Designing a minibinder for a FluMu N-terminal domain

The target, Mu-like prophage FluMu N-terminal domain-containing protein, is represented by this sequence: MAARKKTTTETTEVTAPAARLTVTCLRPGGIRRAGRRWDEGETHLAPADLTPLDRARLEADPFFRVTEAPAPAASEG

Our starting design is a minibinder of 92 residues: SEKDFEEIVKKVEEAIKNGEVKSNDDLIDAFALLLLEKYPDAIGVIVDAEAEFWDYIEKNKKSFSIREKIDIMKDILFKHFRKFLKRKAANQ

Folding the sequences together gives this model.
């Protein structure tokens, strides 16, 4: 019985079944929008981390791309 | 309409008196929520107004009172809102 007393159980993907958002800020140097400061690049969030209003504001902003990965249980072709 | 906009400003002022607006972000959010309640398709107006508001505040080196910030945001938002109404009418 290979002991599983390691601090890390198996993989880091155990808690990733929920849908995820990637918010990409395209502005060099970052920008403040929708209630917070965003650095240039990708920020990974759960969908619940943004209110519907804040998400809509980012989706409508030309400096931002918002991409949602589907929940793992809802895969289709 | 301009009357709807005056009502929105009044509600923002009430939110401030109730302690619900404490930051620039809160002020922007209050205007956004109330405008979109009446005009759900005006999200672009909010995005444009927020961008201009931050640019104005950051460019000016003075500290604005809450009353001054309300007036600044009101003027910026109304400007974009009028353009929105004009474009909406032209598309109908």
């Amino acid at each position: 019985m290979a002991a599983r007393k390691k601090t890390t159980t198996e993989t880091t993907e155990v808690t990733a079944p929920a849908a995820r958002l990637t918010v990409t800020c395209l502005r060099p140097g970052g920008i403040r929008r929708a209630g917070r400061r965003w650095d240039e690049g990708e920020t990974h969030l759960a969908p619940a981390d943004l209110t519907p209003l804040d998400r809509a504001r980012l989706e409508a902003d030309p400096f931002f791309r918002v991409t949602e990965a589907p929940a793992p249980a809802a895969s289709e072709g | 309409s301009e009357k709807d906009f005056e009502e929105i400003v009044k509600k923002v002022e009430e939110a401030i008196k109730n302690g619900e607006v404490k930051s620039n972000d809160d002020l922007i959010d209050a205007f956004a929520l109330l405008l979109l309640e009446k005009y759900p398709d005006a999200i672009g107006v909010i995005v444009d107004a927020e961008a201009e508001f931050w640019d104005y505040i950051e460019k000016n080196k003075k500290s604005f009172s809450i009353r001054e910030k309300i007036d600044i945001m009101k003027d910026i938002l109304f400007k974009h809102f009028r353009k929105f109404l004009k474009r909406k009418a032209a598309n109908q």

The site on the target has a strand portion with R32, R33 and R36, a helical portion with L53, A56, R57 and A60, and the loop residues A34, G35 and D61. The binder faces it with helices 2 and 3. Every structure and binding outcome we discuss is computed, not measured. We compare each candidate with the working design, meaning the best so far.

Candidate 1. With D25->G and A51->M in place, the binder is predicted to fall far short of the starting design. In helix 2, its D25 forms a salt bridge with target R32 and rests against G35, while its A51 only grazes target R33. Glycine gives up the charge and tends to destabilize helices, and methionine adds bulk. Either could explain why the candidate has no reliable placement.

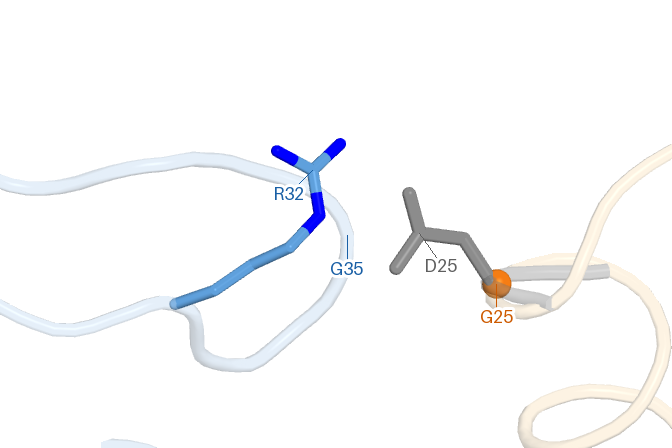
D25->G beside target R32 and G35, with the old side chain in gray, the new in orange and target residues in blue. The close-ups each come from a single predicted structure, whose polar contacts are dashed; the description keeps to bonds found in a majority of the models.

Candidate 2. Introducing E50->D and M73->Y lowers the predicted affinity. The binder's E50, in helix 3, lies against target R33, hydrogen-bonds to the backbone of A34 and forms a salt bridge with R57. Binder M73 has no regular contact. Aspartate keeps the charge but is one carbon shorter, so reach may be the problem, though the new pose is too uncertain to say.

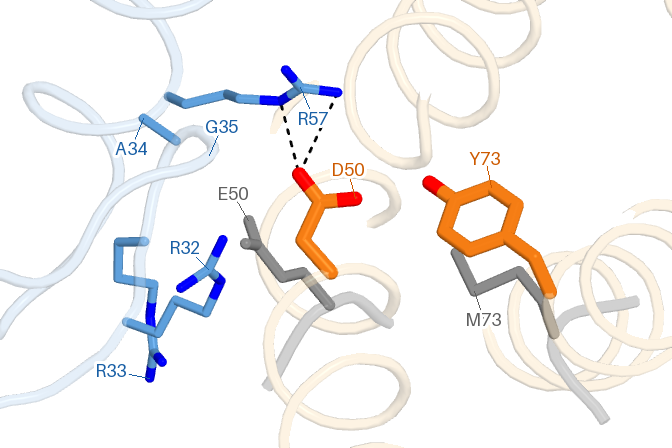
E50->D and M73->Y, shown with target R33, A34 and R57.

Candidate 3. The set I28->E, I43->K and V47->T ranks far below the working design in predicted binding. Binder I43 and V47 cover the target's A56, R57, A60 and D61 between them, and binder I28 brushes R57. All three become polar, and the lysine brings positive charge near an arginine. No dependable pose emerges, plausibly because a hydrophobic patch is lost.

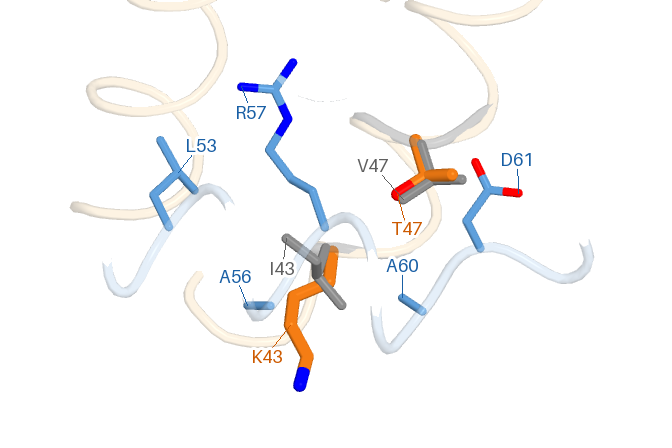
V47->T and I43->K, with target A56, R57, A60 and D61.

Candidate 4. Once D25->H and E50->M are made, the binder is expected to hold the target far more loosely. Its salt bridges from these positions to target R32 and R57 both need a carboxylate, which neither histidine nor methionine supplies. That is a likely reason the model cannot settle on a complex.

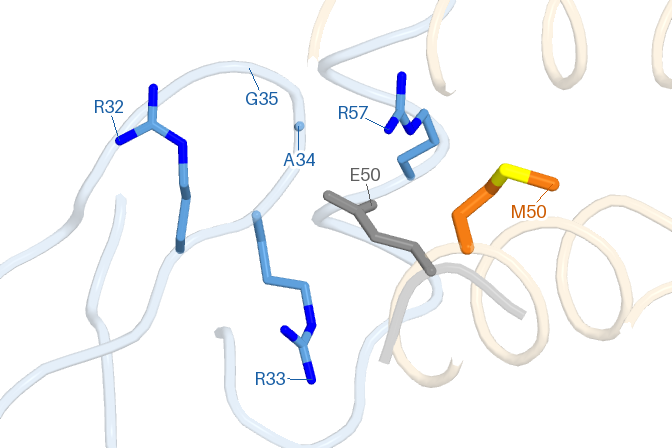
E50->M near target R33, A34 and R57.

Candidate 5. It seems from the prediction that the A32->G, L36->Q variant binds far less strongly than the working design. Both original helix 2 residues only skim target L53, so those contacts hardly account for such a drop, and the new pose is unreliable. Perhaps glycine loosens the helix, or glutamine weakens the binder's own packing.

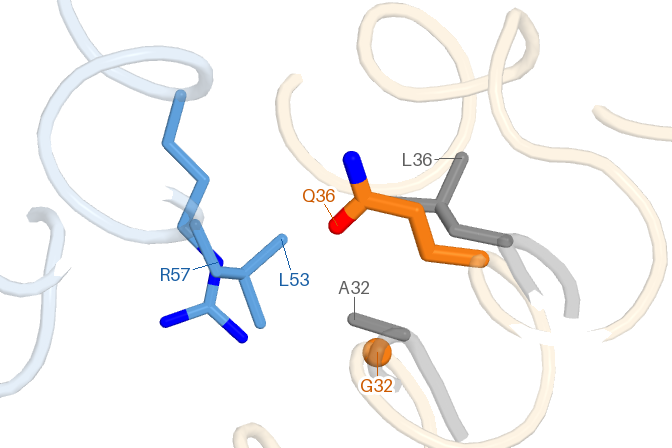
A32->G and L36->Q, with target L53 and R57.

Candidate 6. If we make L33->I and L36->H, binding is predicted to improve. Both binder leucines are marginal neighbors of target L53, whereas the branched isoleucine and the flat histidine ring settle against it. Binder D25 also nestles against target R32, while binder I43 loses R57 and A60 and keeps A56. Better coverage of L53 is a reasonable explanation, though we cannot divide the credit. This becomes the working design.

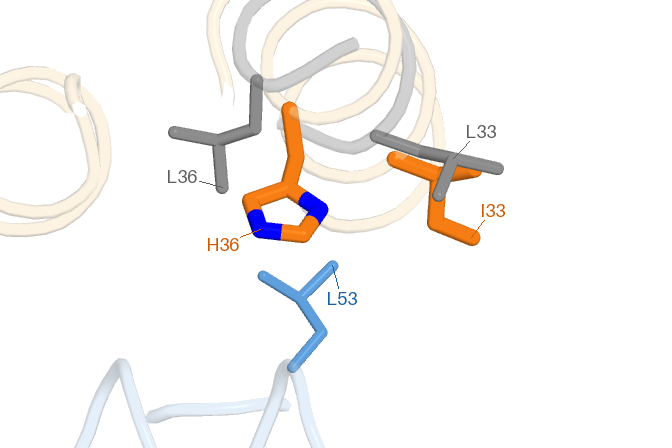
L33->I and L36->H beside target L53.

Candidate 7. With I57->L and F64->Y in place, the binder appears to match the working design in predicted binding. Neither its helix 3 position 57 nor its loop position 64 holds a contact with the target, before or after these conservative swaps. Binder A32 gains a contact with target R57, to no evident benefit. We keep neither mutation.

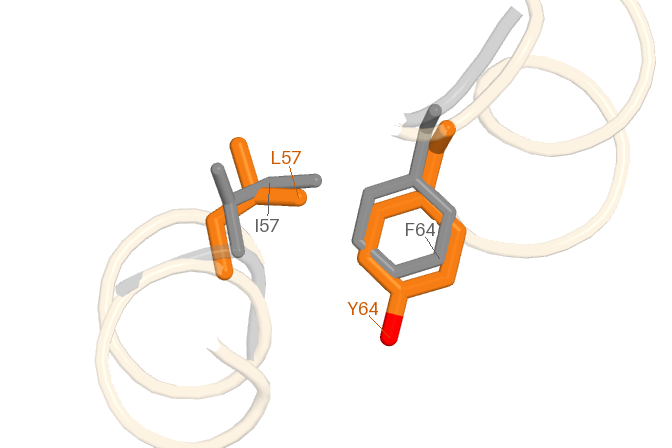
I57->L and F64->Y, with no target residue close enough to draw.

Candidate 8. Introducing D29->Y, V47->Y and W54->D sharply decreases the computed affinity. In the working design, binder D29 forms a salt bridge with target R57, V47 fits against R57, A60 and D61, and W54 leans on R32. The mutations remove that bridge, put a large ring where a valine fits, and take away an aromatic surface suited to arginine. Any of these could leave the pose unresolved, as it is here.

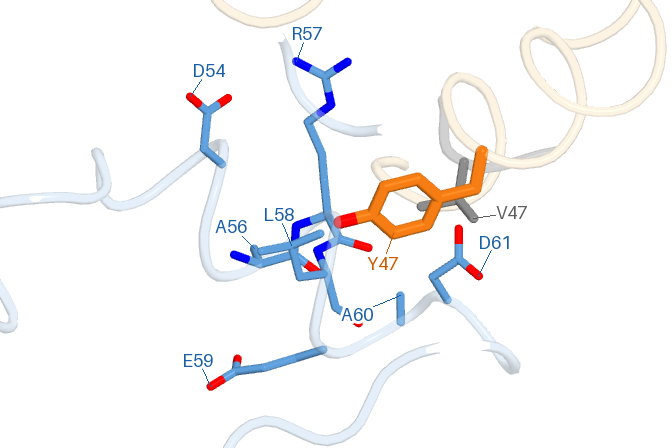
V47->Y among target residues including R57, A60 and D61.

Candidate 9. The pair A32->R and E50->L stands far below the working design in the prediction, with no trustworthy pose. Binder A32 sits at the fringe of target L53 and R57, where another arginine could bring crowding and repulsion. Leucine at binder position 50 can make neither the salt bridge to target R57 nor the side-chain hydrogen bond to A34.

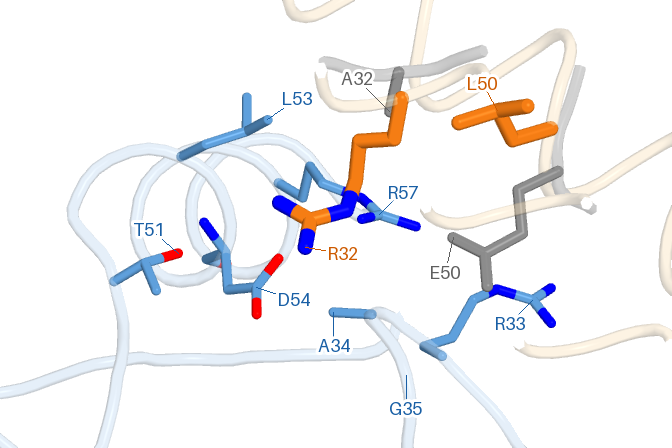
E50->L and A32->R, with target R33, A34, L53 and R57.

Candidate 10. With D26->E, D29->S and I57->L, the binder is expected to bind about as before. Binder D29 is in a mixed environment, attracted to target R57 but close to the like charge of target D54. Serine trades both interactions for a hydrogen bond to R57, and the loss and gain may cancel. The other two positions make no steady contact. The working design stays.

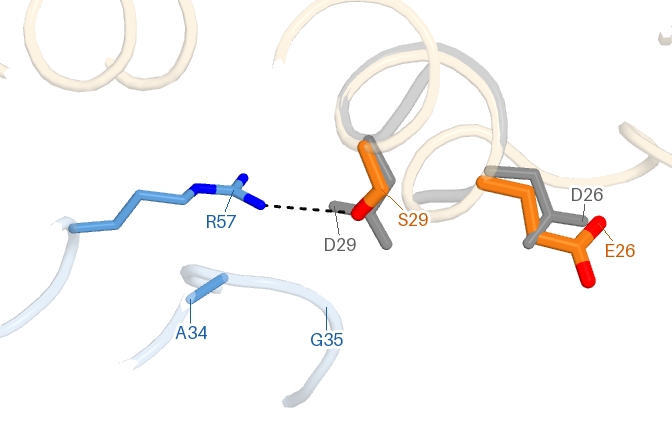
D29->S and D26->E, with target A34, G35 and R57.

Candidate 11. The D25->V, V47->I variant seems, in the model, to bind much less strongly than the working design. Valine at binder position 25 cannot pair with the charge of target R32. Isoleucine adds just one carbon where binder V47 meets target R57, A60 and D61. The lost salt bridge is the more obvious suspect, but without a credible pose we cannot exclude crowding.

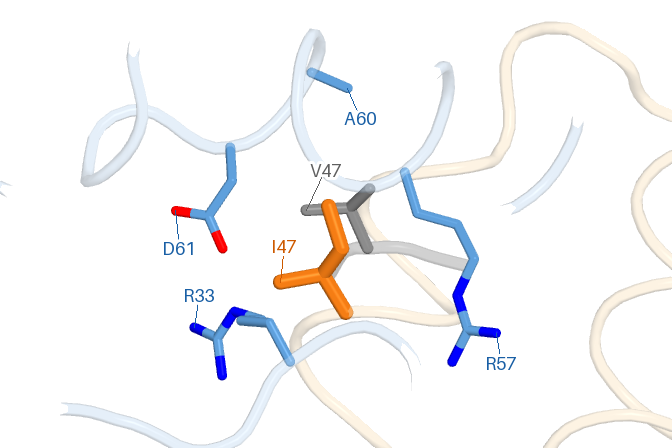
V47->I, with target R33, R57, A60 and D61.

Candidate 12. If F64->Y, I70->M and H80->Y are made, predicted binding improves. These binder positions, one in a loop and two in helix 4, have no lasting contact with the target in either design, so contacts do not explain the gain. An effect on the binder's own fold is possible. F64->Y brought no gain alongside I57->L, which hints that the helix 4 mutations contribute. We carry all three forward.

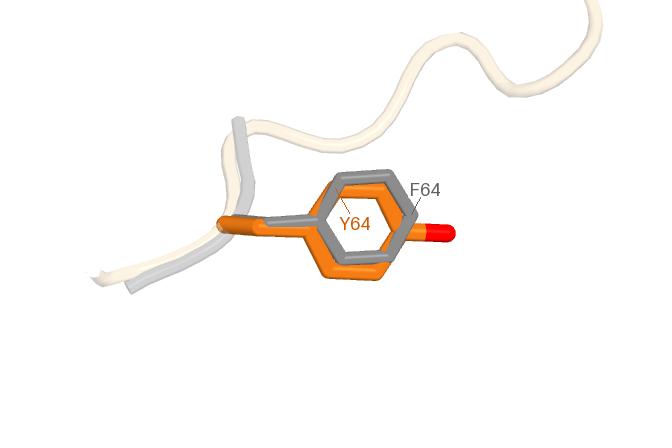
F64->Y, with no target residue within drawing range.

Candidate 13. With D25->S and A32->W in place, the binder is predicted to do far worse than the working design. Serine is polar, but it cannot replace the salt bridge from binder D25 to target R32. Tryptophan needs much more room than the binder alanine beside target L53 and R57. Both may contribute to the lack of a well-defined complex.

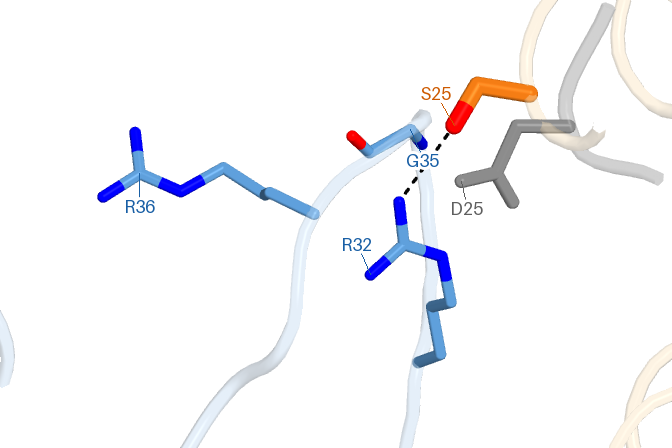
D25->S near target R32, G35 and R36.

Candidate 14. Introducing D25->T and I43->L greatly reduces the modelled affinity. Binder I43 now touches only target A56, and leucine preserves its size and hydrophobicity, though not its shape. Threonine removes the charge facing target R32. The pose is again uncertain, and the recurring loss of binder D25 looks the likelier cause.

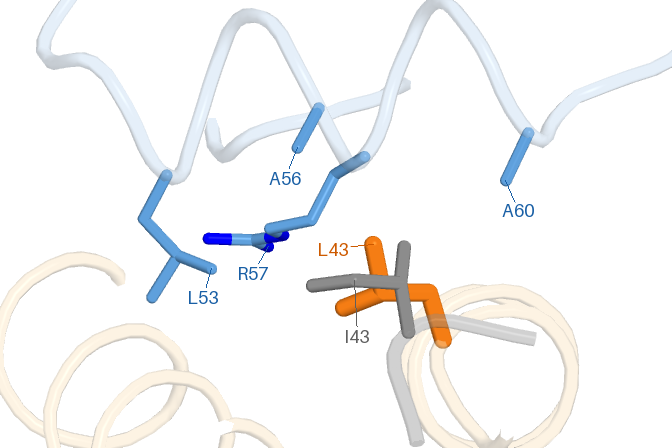
I43->L, with target L53, A56, R57 and A60.

Candidate 15. The combination D25->W, I46->Q and V47->R ranks far beneath the working design in computed binding. Binder I46 and V47 both give target R57 a nonpolar surface to lie against. Glutamine makes that surface polar, arginine adds bulk and a like charge, and tryptophan removes the salt bridge to target R32. We get no convincing pose and cannot separate the effects.

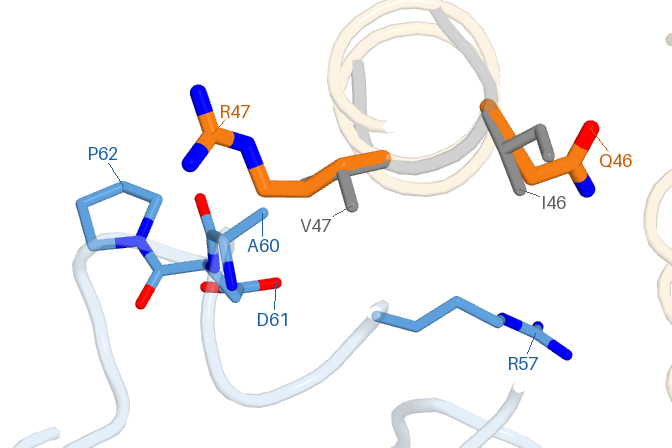
V47->R and I46->Q, with target R57, A60 and D61.

Candidate 16. Once D25->Q and A32->L are introduced, the binder is predicted to grip far more loosely, with no settled placement. Glutamine could hydrogen-bond to target R32, but it is longer than aspartate and uncharged. Leucine enlarges the small binder residue next to target L53 and R57. The result fits a need for charge at one position, limited room at the other, or both.

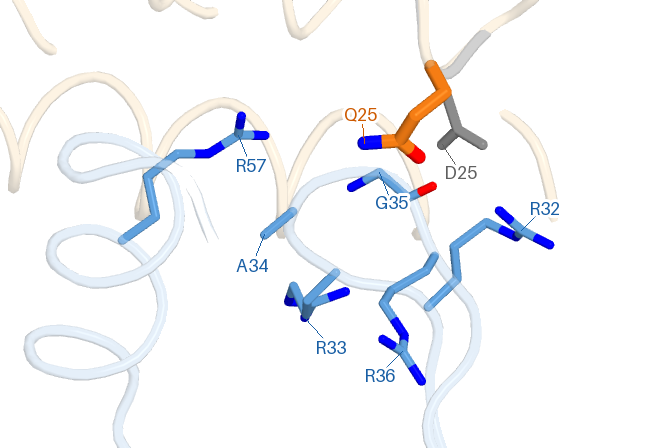
D25->Q, with target residues including R32, G35 and R36.

Candidate 17. The E2->D, D29->N variant appears in the prediction to bind more strongly than the working design. Binder position 2, in helix 1, makes no steady contact either way. Asparagine at binder position 29 replaces the salt bridge to target R57 with a hydrogen bond and removes the like charge near target D54. Serine does this too without a gain, so asparagine's aspartate-like shape may matter, or the accompanying mutations may. We adopt both mutations.

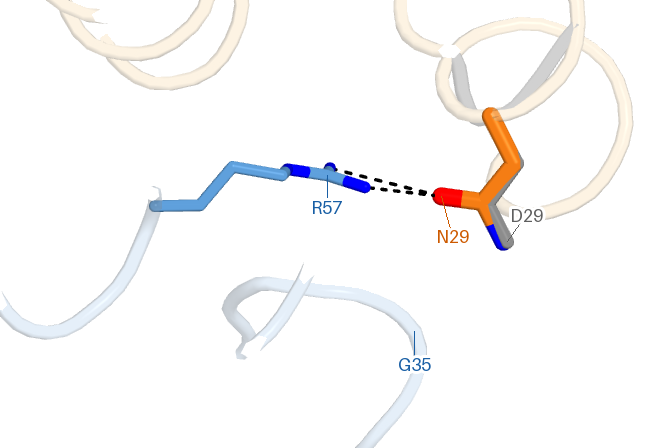
D29->N beside target G35 and R57.

Candidate 18. If A30->V, D48->S and S63->N are made, predicted binding is essentially untouched. These binder positions lie in helix 2, helix 3 and a loop, and none engages the target consistently before or after. That may be why the changes in size and charge are tolerated. We do not keep them.

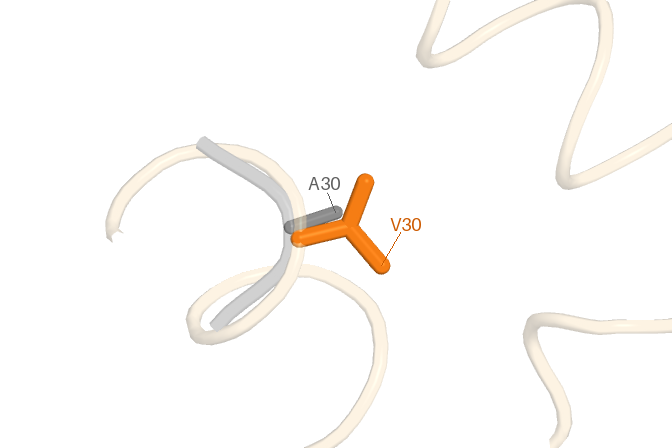
A30->V, with no target residue near enough to show.

The best design overall is candidate 17, which is predicted to bind far better than the start, through a confidently modelled interface. It carries E2->D, D29->N, L33->I, L36->H, F64->Y, I70->M and H80->Y.

Its sequence is: SDKDFEEIVKKVEEAIKNGEVKSNDDLINAFAILLHEKYPDAIGVIVDAEAEFWDYIEKNKKSYSIREKMDIMKDILFKYFRKFLKRKAANQ

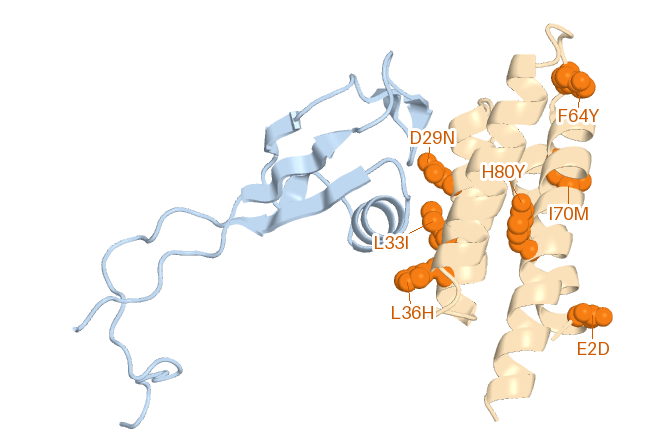
The final complex, with the target in pale blue, the binder in pale orange and side chains that differ from the start as orange spheres.

So what does this target want? The predictions favor carboxylates at two binder positions: D25 facing target R32, and E50 reaching target R57 and the A34 backbone. Every candidate that replaces either fares worse, even with aspartate at 50, although each also carries other mutations. At binder position 29, between target R57 and D54, a small neutral hydrogen-bonding side chain is enough, and the best design uses asparagine.

Around these polar contacts, the predictions favor close hydrophobic packing: binder I43 against target A56, I46 against R57, V47 against R57, A60 and D61, and the ring of W54 against R32. Binder H36 covers target L53. It arrives together with I33, though only the histidine remains a clear contact in the final model.

The predictions argue against removing the two key acids, making the helix 3 patch polar or bulky, and placing positive charge near target R57. They also favor leaving binder A32 alone, since candidates with either smaller or larger residues there fall far behind. Because the mutations come in groups, these preferences are inferences that single mutations and experiments would need to test.